# Fitting a minibinder to ribosomal protein uS4

How does a small protein hold on to a surface crowded with lysine and arginine? These side chains offer positive tips for salt bridges and long hydrocarbon stems for packing, and here they share a helical site with aromatic and aliphatic residues. The target is small ribosomal subunit protein uS4 from Candidatus Woesearchaeota, and the binder is a 69-residue design with two helices joined by a loop.

Target sequence: MGDIKKPKKKYSNPSHPWQKTRIDEERVLMKEYGLKNKKEIWKAVAQLKRFTSQAKKLTGLFSAQADIEKKQLIDKVTSYGLLSDNAKLSEILTLTTRDLLERRFQTVLVRKEVARTMGQARQFIVHKHVVLNGKKTNVPSVLVKKLDESNITFADNSAYIDDQHPERSVKAEPAGPATESEVKA

Starting binder: HPMTRREELIEQIIDSMQFIVVMLNDEPDEDDGPYTLKQMLLDYENKIEMSLDALEFIKEDIKELRKLQ

This is the structural model for those sequences.
């Protein structure tokens, strides 16, 4: 007879305090990282969930196979520059969305001072002025592995980036040599 | 112009629906090498869990929106 009784669901949020907090935090993140839309945050959330869920599954296991899988996971997460050397599995569980956003190609360009602002970094990537691992990449959300940071270069001569450094364009024309009447109004 | 409560609820519903679409369509980075079946199944479970949570938020927002008629 009959229907199987549905298991009681378990909500993580009893009246939307989590949802409102998430939306507010996403607005701050979009400004901080120069993101185009919330989908870019959610891609980082998905990758973070893949790392943390694998770490959670392995934390309770103590077999030779589990030890292999723990090492493989730690090495993978470390390759993105998300963990320090000799990191433990438990450190994966403390990673945040901000940690993932720091490893975006767009962000790395700013942190490495290849670009001055997040907006400039995004323009460099979208217009293919920069090359990662010898390939022109127009995807700002690509995660940059730690070892690949040294493989970021400007593309061909059309980029002319060293001469187009903001320093060159900073020459706001001296407004004229000598409007001597400097009245401060 | 500050948003009305009605407008906030509609924005939250749309945001939650978009979140579900993004999570269900997300794919692992191919540069990480091949994904094992075990890892793929865990990923599906994660997507289902996050989507069900978002669906419950949508249902609650719809209920509140109906009360504002």
């Amino acid at each position: 007879m009959g229907d199987i009784k549905k298991p009681k669901k378990k909500y993580s949020n009893p009246s939307h305090p989590w949802q409102k907090t998430r939306i507010d935090e996403e607005r701050v993140l979009m400004k901080e990282y120069g993101l185009k839309n919330k989908k870019e945050i959610w891609k980082a959330v998905a990758q973070l969930k893949r790392f943390t869920s694998q770490a959670k599954k392995l934390t309770g296991l103590f077999s030779a196979q589990a030890d292999i899988e723990k090492k493989q996971l730690i090495d993978k997460v470390t390759s993105y520059g998300l963990l320090s050397d000799n990191a433990k599995l438990s450190e994966i569980l403390t990673l945040t969305t901000r940690d993932l956003l720091e490893r975006r190609f767009q962000t790395v360009l700013v942190r490495k001072e290849v670009a001055r602002t997040m907006g400039q970094a995004r323009q460099f990537i979208v217009h293919k002025h920069v090359v990662l691992n010898g390939k022109k990449t127009n995807v700002p959300s690509v995660l940059v592995k730690k070892l690949d940071e040294s493989n970021i270069t400007f593309a061909d001569n059309s980029a002319y980036i060293d001469d187009q450094h903001p320093e060159r364009s900073v020459k706001a024309e001296p407004a004229g040599p000598a409007t001597e009447s400097e009245v401060k109004a | 112009h500050p948003m009305t409560r009605r407008e906030e609820l509609i924005e939250q519903i749309i945001d939650s629906m978009q979140f579900i679409v993004v999570m269900l369509n997300d794919e692992p980075d191919e540069d990480d090498g091949p994904y094992t079946l075990k890892q793929m199944l865990l990923d599906y479970e994660n997507k289902i869990e996050m989507s069900l949570d978002a669906l419950e938020f949508i249902k609650e927002d719809i209920k509140e929106l109906r009360k504002l008629q």

All structures here are computed, and the effect of each swap is inferred from the modelled interface rather than measured. Every round alters the running best, initially the starting binder. Residues belong to the binder unless labelled as the target's.

## Round 1: F19Q+E60D

Q: Is the F19Q+E60D variant predicted to bind more strongly or more weakly than the running best?

A: Much more weakly, and no reliable pose emerges. F19, on the first helix, lies against target W42, while E60, on the second, has no steady contact. Trading a ring for a polar amide is the likelier cause, though the swaps are not separated.

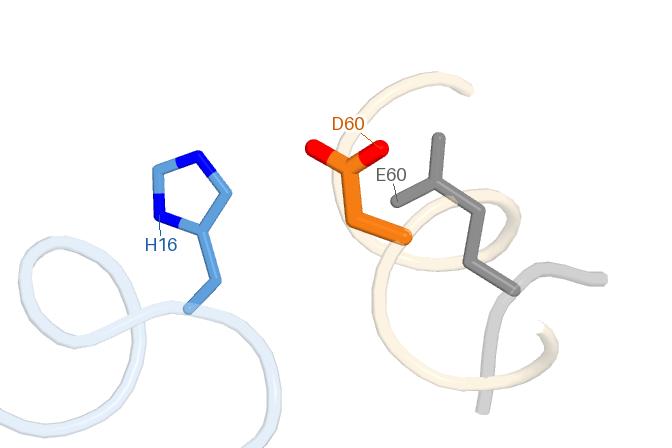
E60D near target H16, with the old side chain gray, the new one orange and target residues blue. These views use one predicted model apiece and draw its polar contacts as dashes; some don't hold up in repeat predictions, and the text doesn't count them.

## Round 2: F19M+E60H

Q: True or false: with F19M+E60H, predicted binding falls below that of the running best.

A: True, it falls. M19 keeps target W42 and reaches target R22, H60 makes no steady contact, and D43 loses its salt bridge to target R50. Flexible methionine may replace a flat ring poorly, but either swap could be responsible.

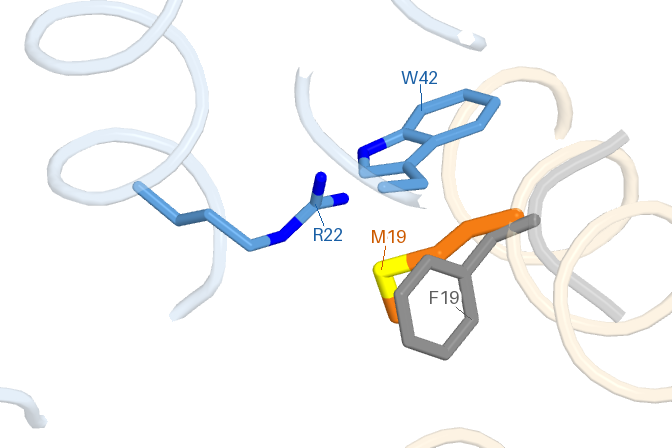
F19M with target R22 and W42.

## Round 3: V22Q+P28Q

Q: Is V22Q+P28Q worth making?

A: Probably not; binding is predicted to fall sharply, leaving no trustworthy pose. V22 rests against target K39 and W42, and P28, in the loop, against target R50. Glutamine makes both spots more polar and may also loosen the loop.

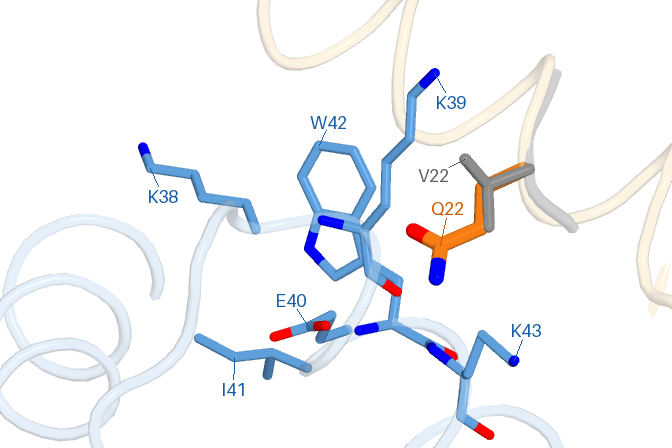
V22Q, laid onto the earlier design's pose, with target K39, W42 and K43.

## Round 4: F19Y

Q: Would F19Y hurt how this binder sticks to the target?

A: No real effect is predicted. Tyrosine meets target W42 as phenylalanine does, suggesting that the ring does the work and the hydroxyl is merely tolerated. F19 stays.

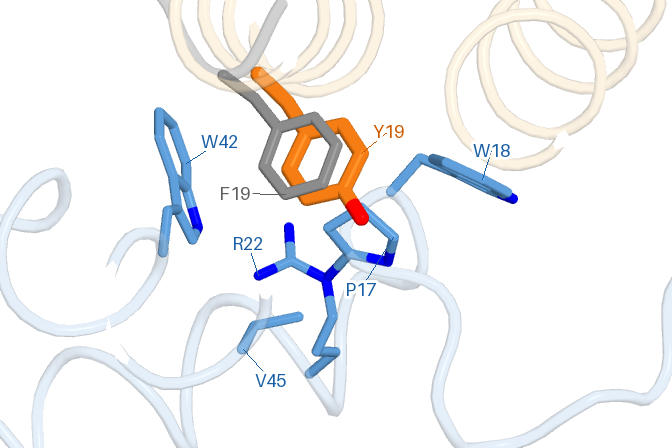
F19Y with target W18, R22 and W42.

## Round 5: D61N

Q: Imagine a binder that differs from the running best only by D61N. How would its affinity compare?

A: Higher, by prediction, so D61N carries forward. Neither side chain at this second-helix position steadily touches the target. Elsewhere, F19 gains target W18, and F57 gains target K20 and I23. Removing a charge may help the helices settle, but no direct contact explains the gain.

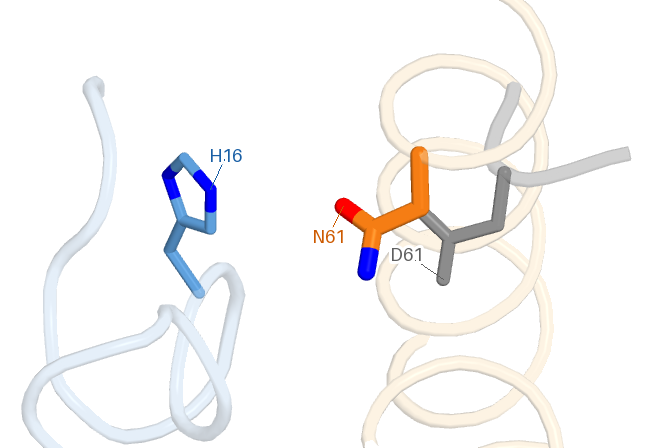
D61N with target H16.

## Round 6: E49P

Q: Is the E49P variant a stronger or weaker binder?

A: Neither; it is predicted to be on par, and E49 stays. The salt bridge to target K49 disappears, while E45 forms one with target K57. That may compensate, although proline in a helix usually carries a cost.

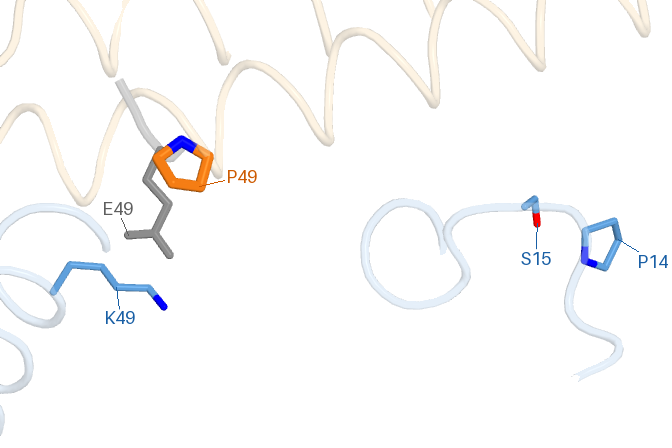
E49P with target P14, S15 and K49.

## Round 7: F19M+A54P

Q: True or false: F19M+A54P lowers predicted binding.

A: True, by a wide margin. M19 retains target W18 and W42, but the pose shifts and F57 loses target K20 and I23. Position 54 makes no steady contact, so proline may act by distorting the second helix. The lost ring could also contribute.

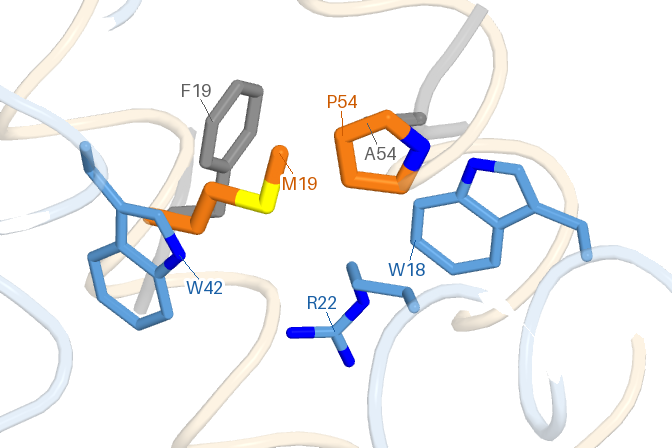
F19M, from the F19M+A54P variant, with target W18, R22 and W42.

## Round 8: D53E

Q: Does D53E pay off?

A: Not for binding; no change is expected, and D53 stays. On the second helix, it touches target H16 and hydrogen-bonds to target W18. The longer glutamate keeps neither contact and the pose shifts, so these interactions appear dispensable.

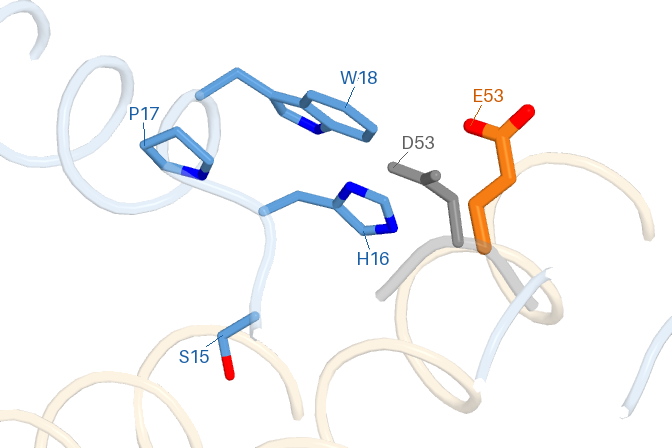
D53E with target H16 and W18.

## Round 9: Q12Y+V22F

Q: Would Q12Y+V22F harm the binder's grip?

A: No, it is predicted to help, and both swaps carry forward. Along the first helix, Y12 keeps target I23 and adds target K20, while F22 keeps target K39 and W42 and adds target K43. Larger rings plausibly cover more of the lysine stems, though the credit cannot be divided.

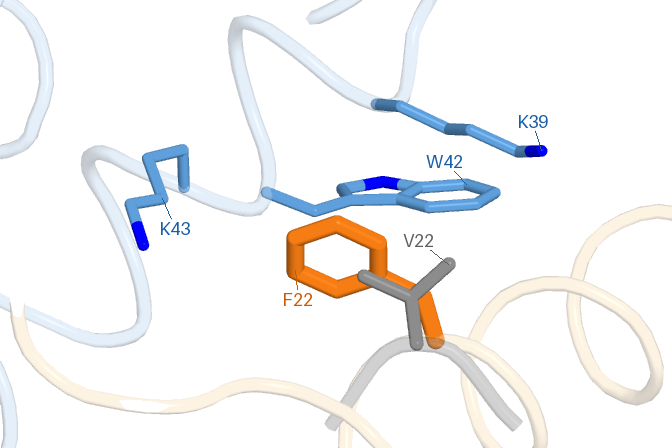
V22F with target K39, W42 and K43.

## Round 10: F19W+L42F

Q: Imagine the running best with F19W+L42F. How would its affinity compare?

A: The predicted affinity is far lower. W19 adds target W18 to its neighbors, but F42, on the second helix, loses leucine's contact with target S53. E49 also loses its bridge to target K49. Either bulkier side chain may fit badly.

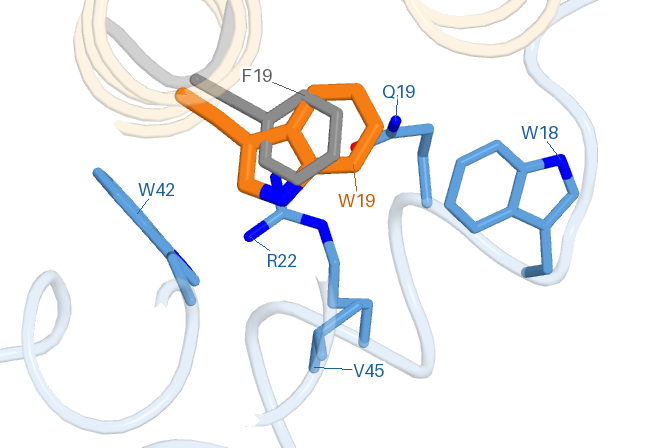
F19W with target W18, R22 and W42.

## Round 11: F22M+F57G

Q: Is the F22M+F57G variant stronger or weaker?

A: Far weaker, in the model. M22 lets go of target K39. F57 covers target H16, Q19 and I23, whereas glycine only grazes target Q19. Lost packing and a more flexible second helix are both plausible causes.

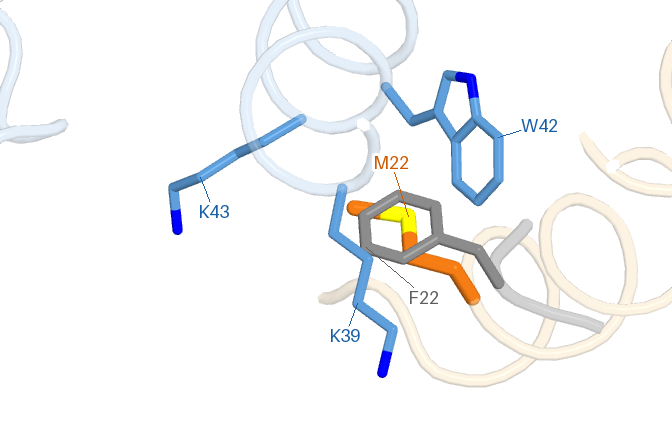
F22M with target K39, W42 and K43.

## Round 12: E56K+E60D

Q: True or false: E56K+E60D weakens predicted binding.

A: False; it is about unchanged, and neither swap is kept. K56 moves against target H16 as the shorter D60 draws away. This tolerance points further toward F19Q as the trouble in round 1.

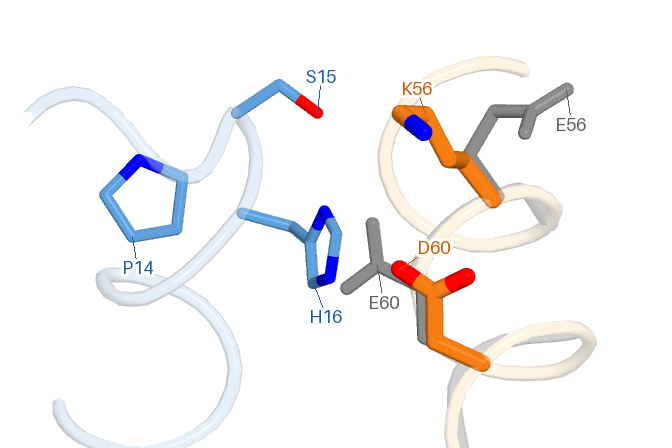
E56K+E60D with target P14, S15 and H16.

## Round 13: D26N

Q: Is D26N worthwhile?

A: Not for binding; little change is predicted, so D26 stays. The neutral amide gives up this loop position's salt bridges to target K43 and R50. D32 forms bridges to target R50 and K76, suggesting that the loop's acids can cover for each other.

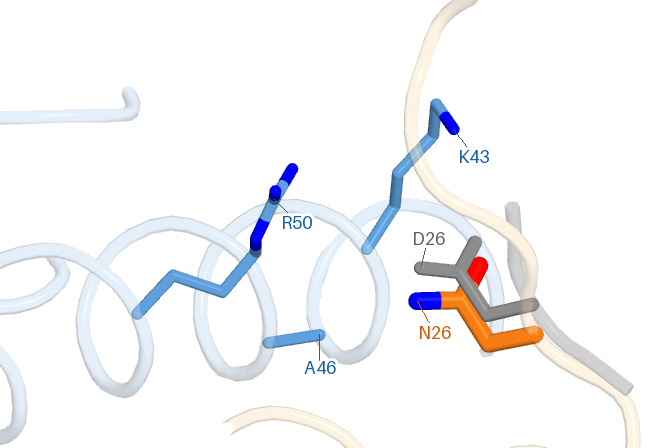
D26N with target K43, A46 and R50.

## Round 14: D32A+E49S

Q: Would D32A+E49S hurt binding?

A: No real effect is expected, and the pair is set aside. Position 32 exchanges a hydrogen bond to target Y80 for a backbone bond to target Q47. S49 drops the bridge to target K49, which again looks optional.

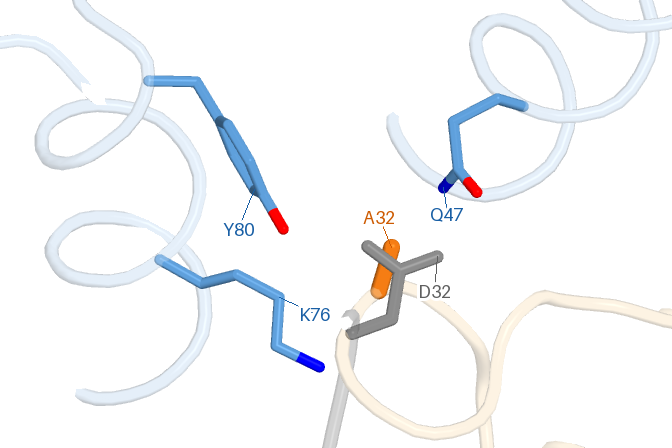
D32A with target Q47, K76 and Y80.

## Round 15: E11Y+D43N

Q: Imagine adding only E11Y+D43N. How would affinity compare?

A: It is predicted to be higher, and both swaps carry forward. On the first helix, Y11 trades a salt bridge with target R27 for packing against target I23 and R27 and a hydrogen bond to target K38. On the second, N43 still leans on target R50 without the bridge. The ring's broader contact is an appealing explanation, but neither swap is tested alone.

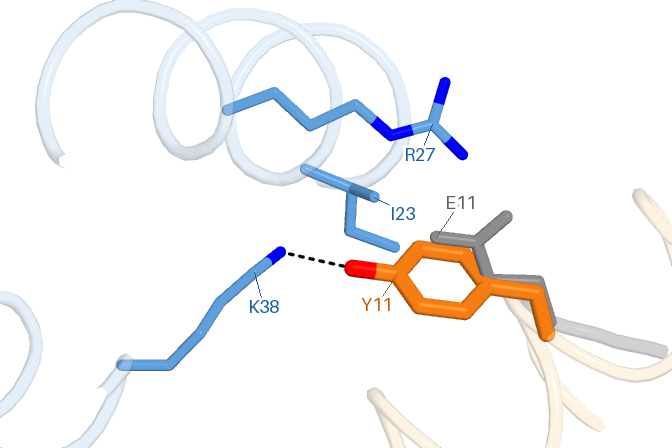
E11Y with target I23, R27 and K38.

## Round 16: E27R+D32E

Q: Is the E27R+D32E variant stronger or weaker?

A: Neither; predicted binding is comparable, and the running best stands. In the loop, E27 only brushes target K43 and R50, and arginine finds no steady partner. E32 moves its salt bridge from target K76 to R50, apparently an even exchange.

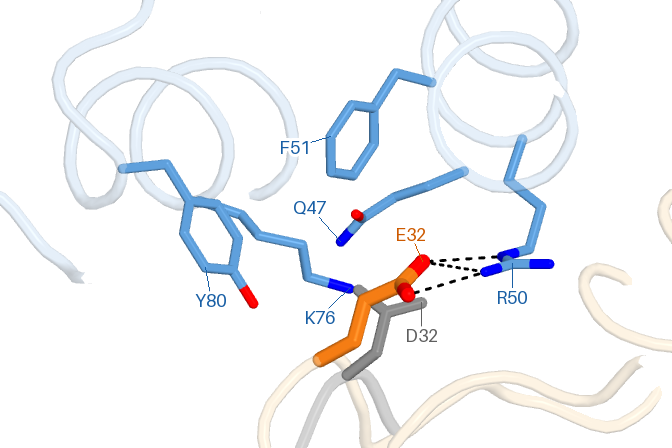
D32E with target Q47, R50 and K76.

## Round 17: N46D

Q: True or false: N46D reduces predicted binding.

A: False; it holds level, and N46 stays. On the second helix, aspartate keeps both the packing with target K49 and the hydrogen bond to target S53. E49 loses its bridge to target K49, and the added charge brings no evident benefit.

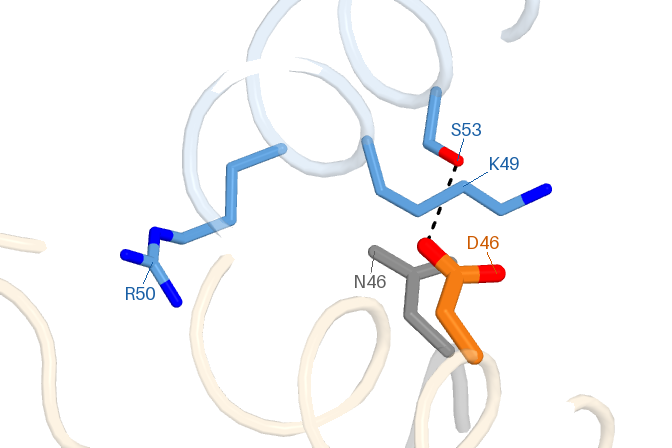
N46D with target K49, R50 and S53.

## Round 18: K38L+F57L

Q: Is K38L+F57L worth adopting?

A: Not for binding; no change is expected, so it is left out. L38 loses the bridge to target E69. L57 keeps only target Q19, with which S16 and N61 now form hydrogen bonds. These may compensate, and a ring at 57 does not appear essential.

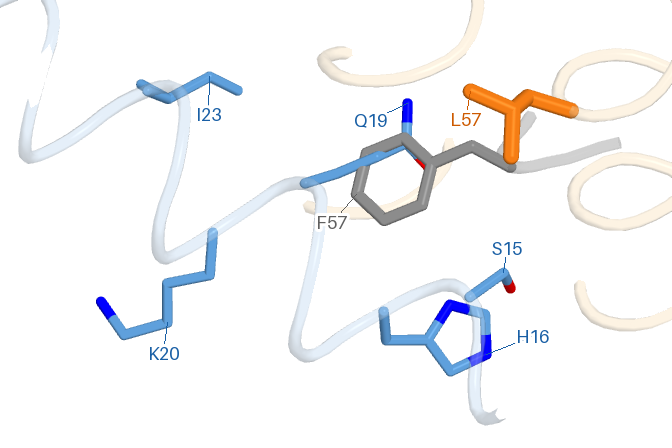
F57L with target H16, Q19, K20 and I23.

## What this target wants

The best design carries E11Y+Q12Y+V22F+D43N+D61N. It is predicted to bind far better than the start, with a confidently modelled interface.

Final binder: HPMTRREELIYYIIDSMQFIVFMLNDEPDEDDGPYTLKQMLLNYENKIEMSLDALEFIKENIKELRKLQ

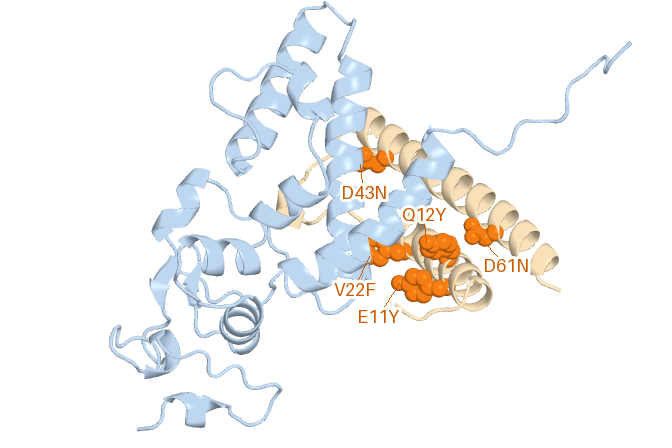
The final complex, with the target pale blue, the binder pale orange and side chains that differ from the start as orange spheres.

The predictions favor an aromatic face on the first helix. Tyrosines at 11 and 12 meet target I23 and add hydrogen bonds, while F19 and F22 join M23 around target W42. Phenylalanine or tyrosine suits position 19. On the second helix, they favor keeping L42 against target S53, Q54 and K57, a sizeable hydrophobic residue at 57, and neutral asparagine at 61. Asparagine at 43 is supported only alongside Y11.

Despite the target's positive charge, individual salt bridges from positions 26, 32 and 49 look negotiable. The predictions discourage glutamine at 19, 22 or 28, methionine at 19 or 22, the bulkier W19 and F42, proline at 54 and glycine at 57. Each of these appears only in paired swaps, so its own cost remains uncertain.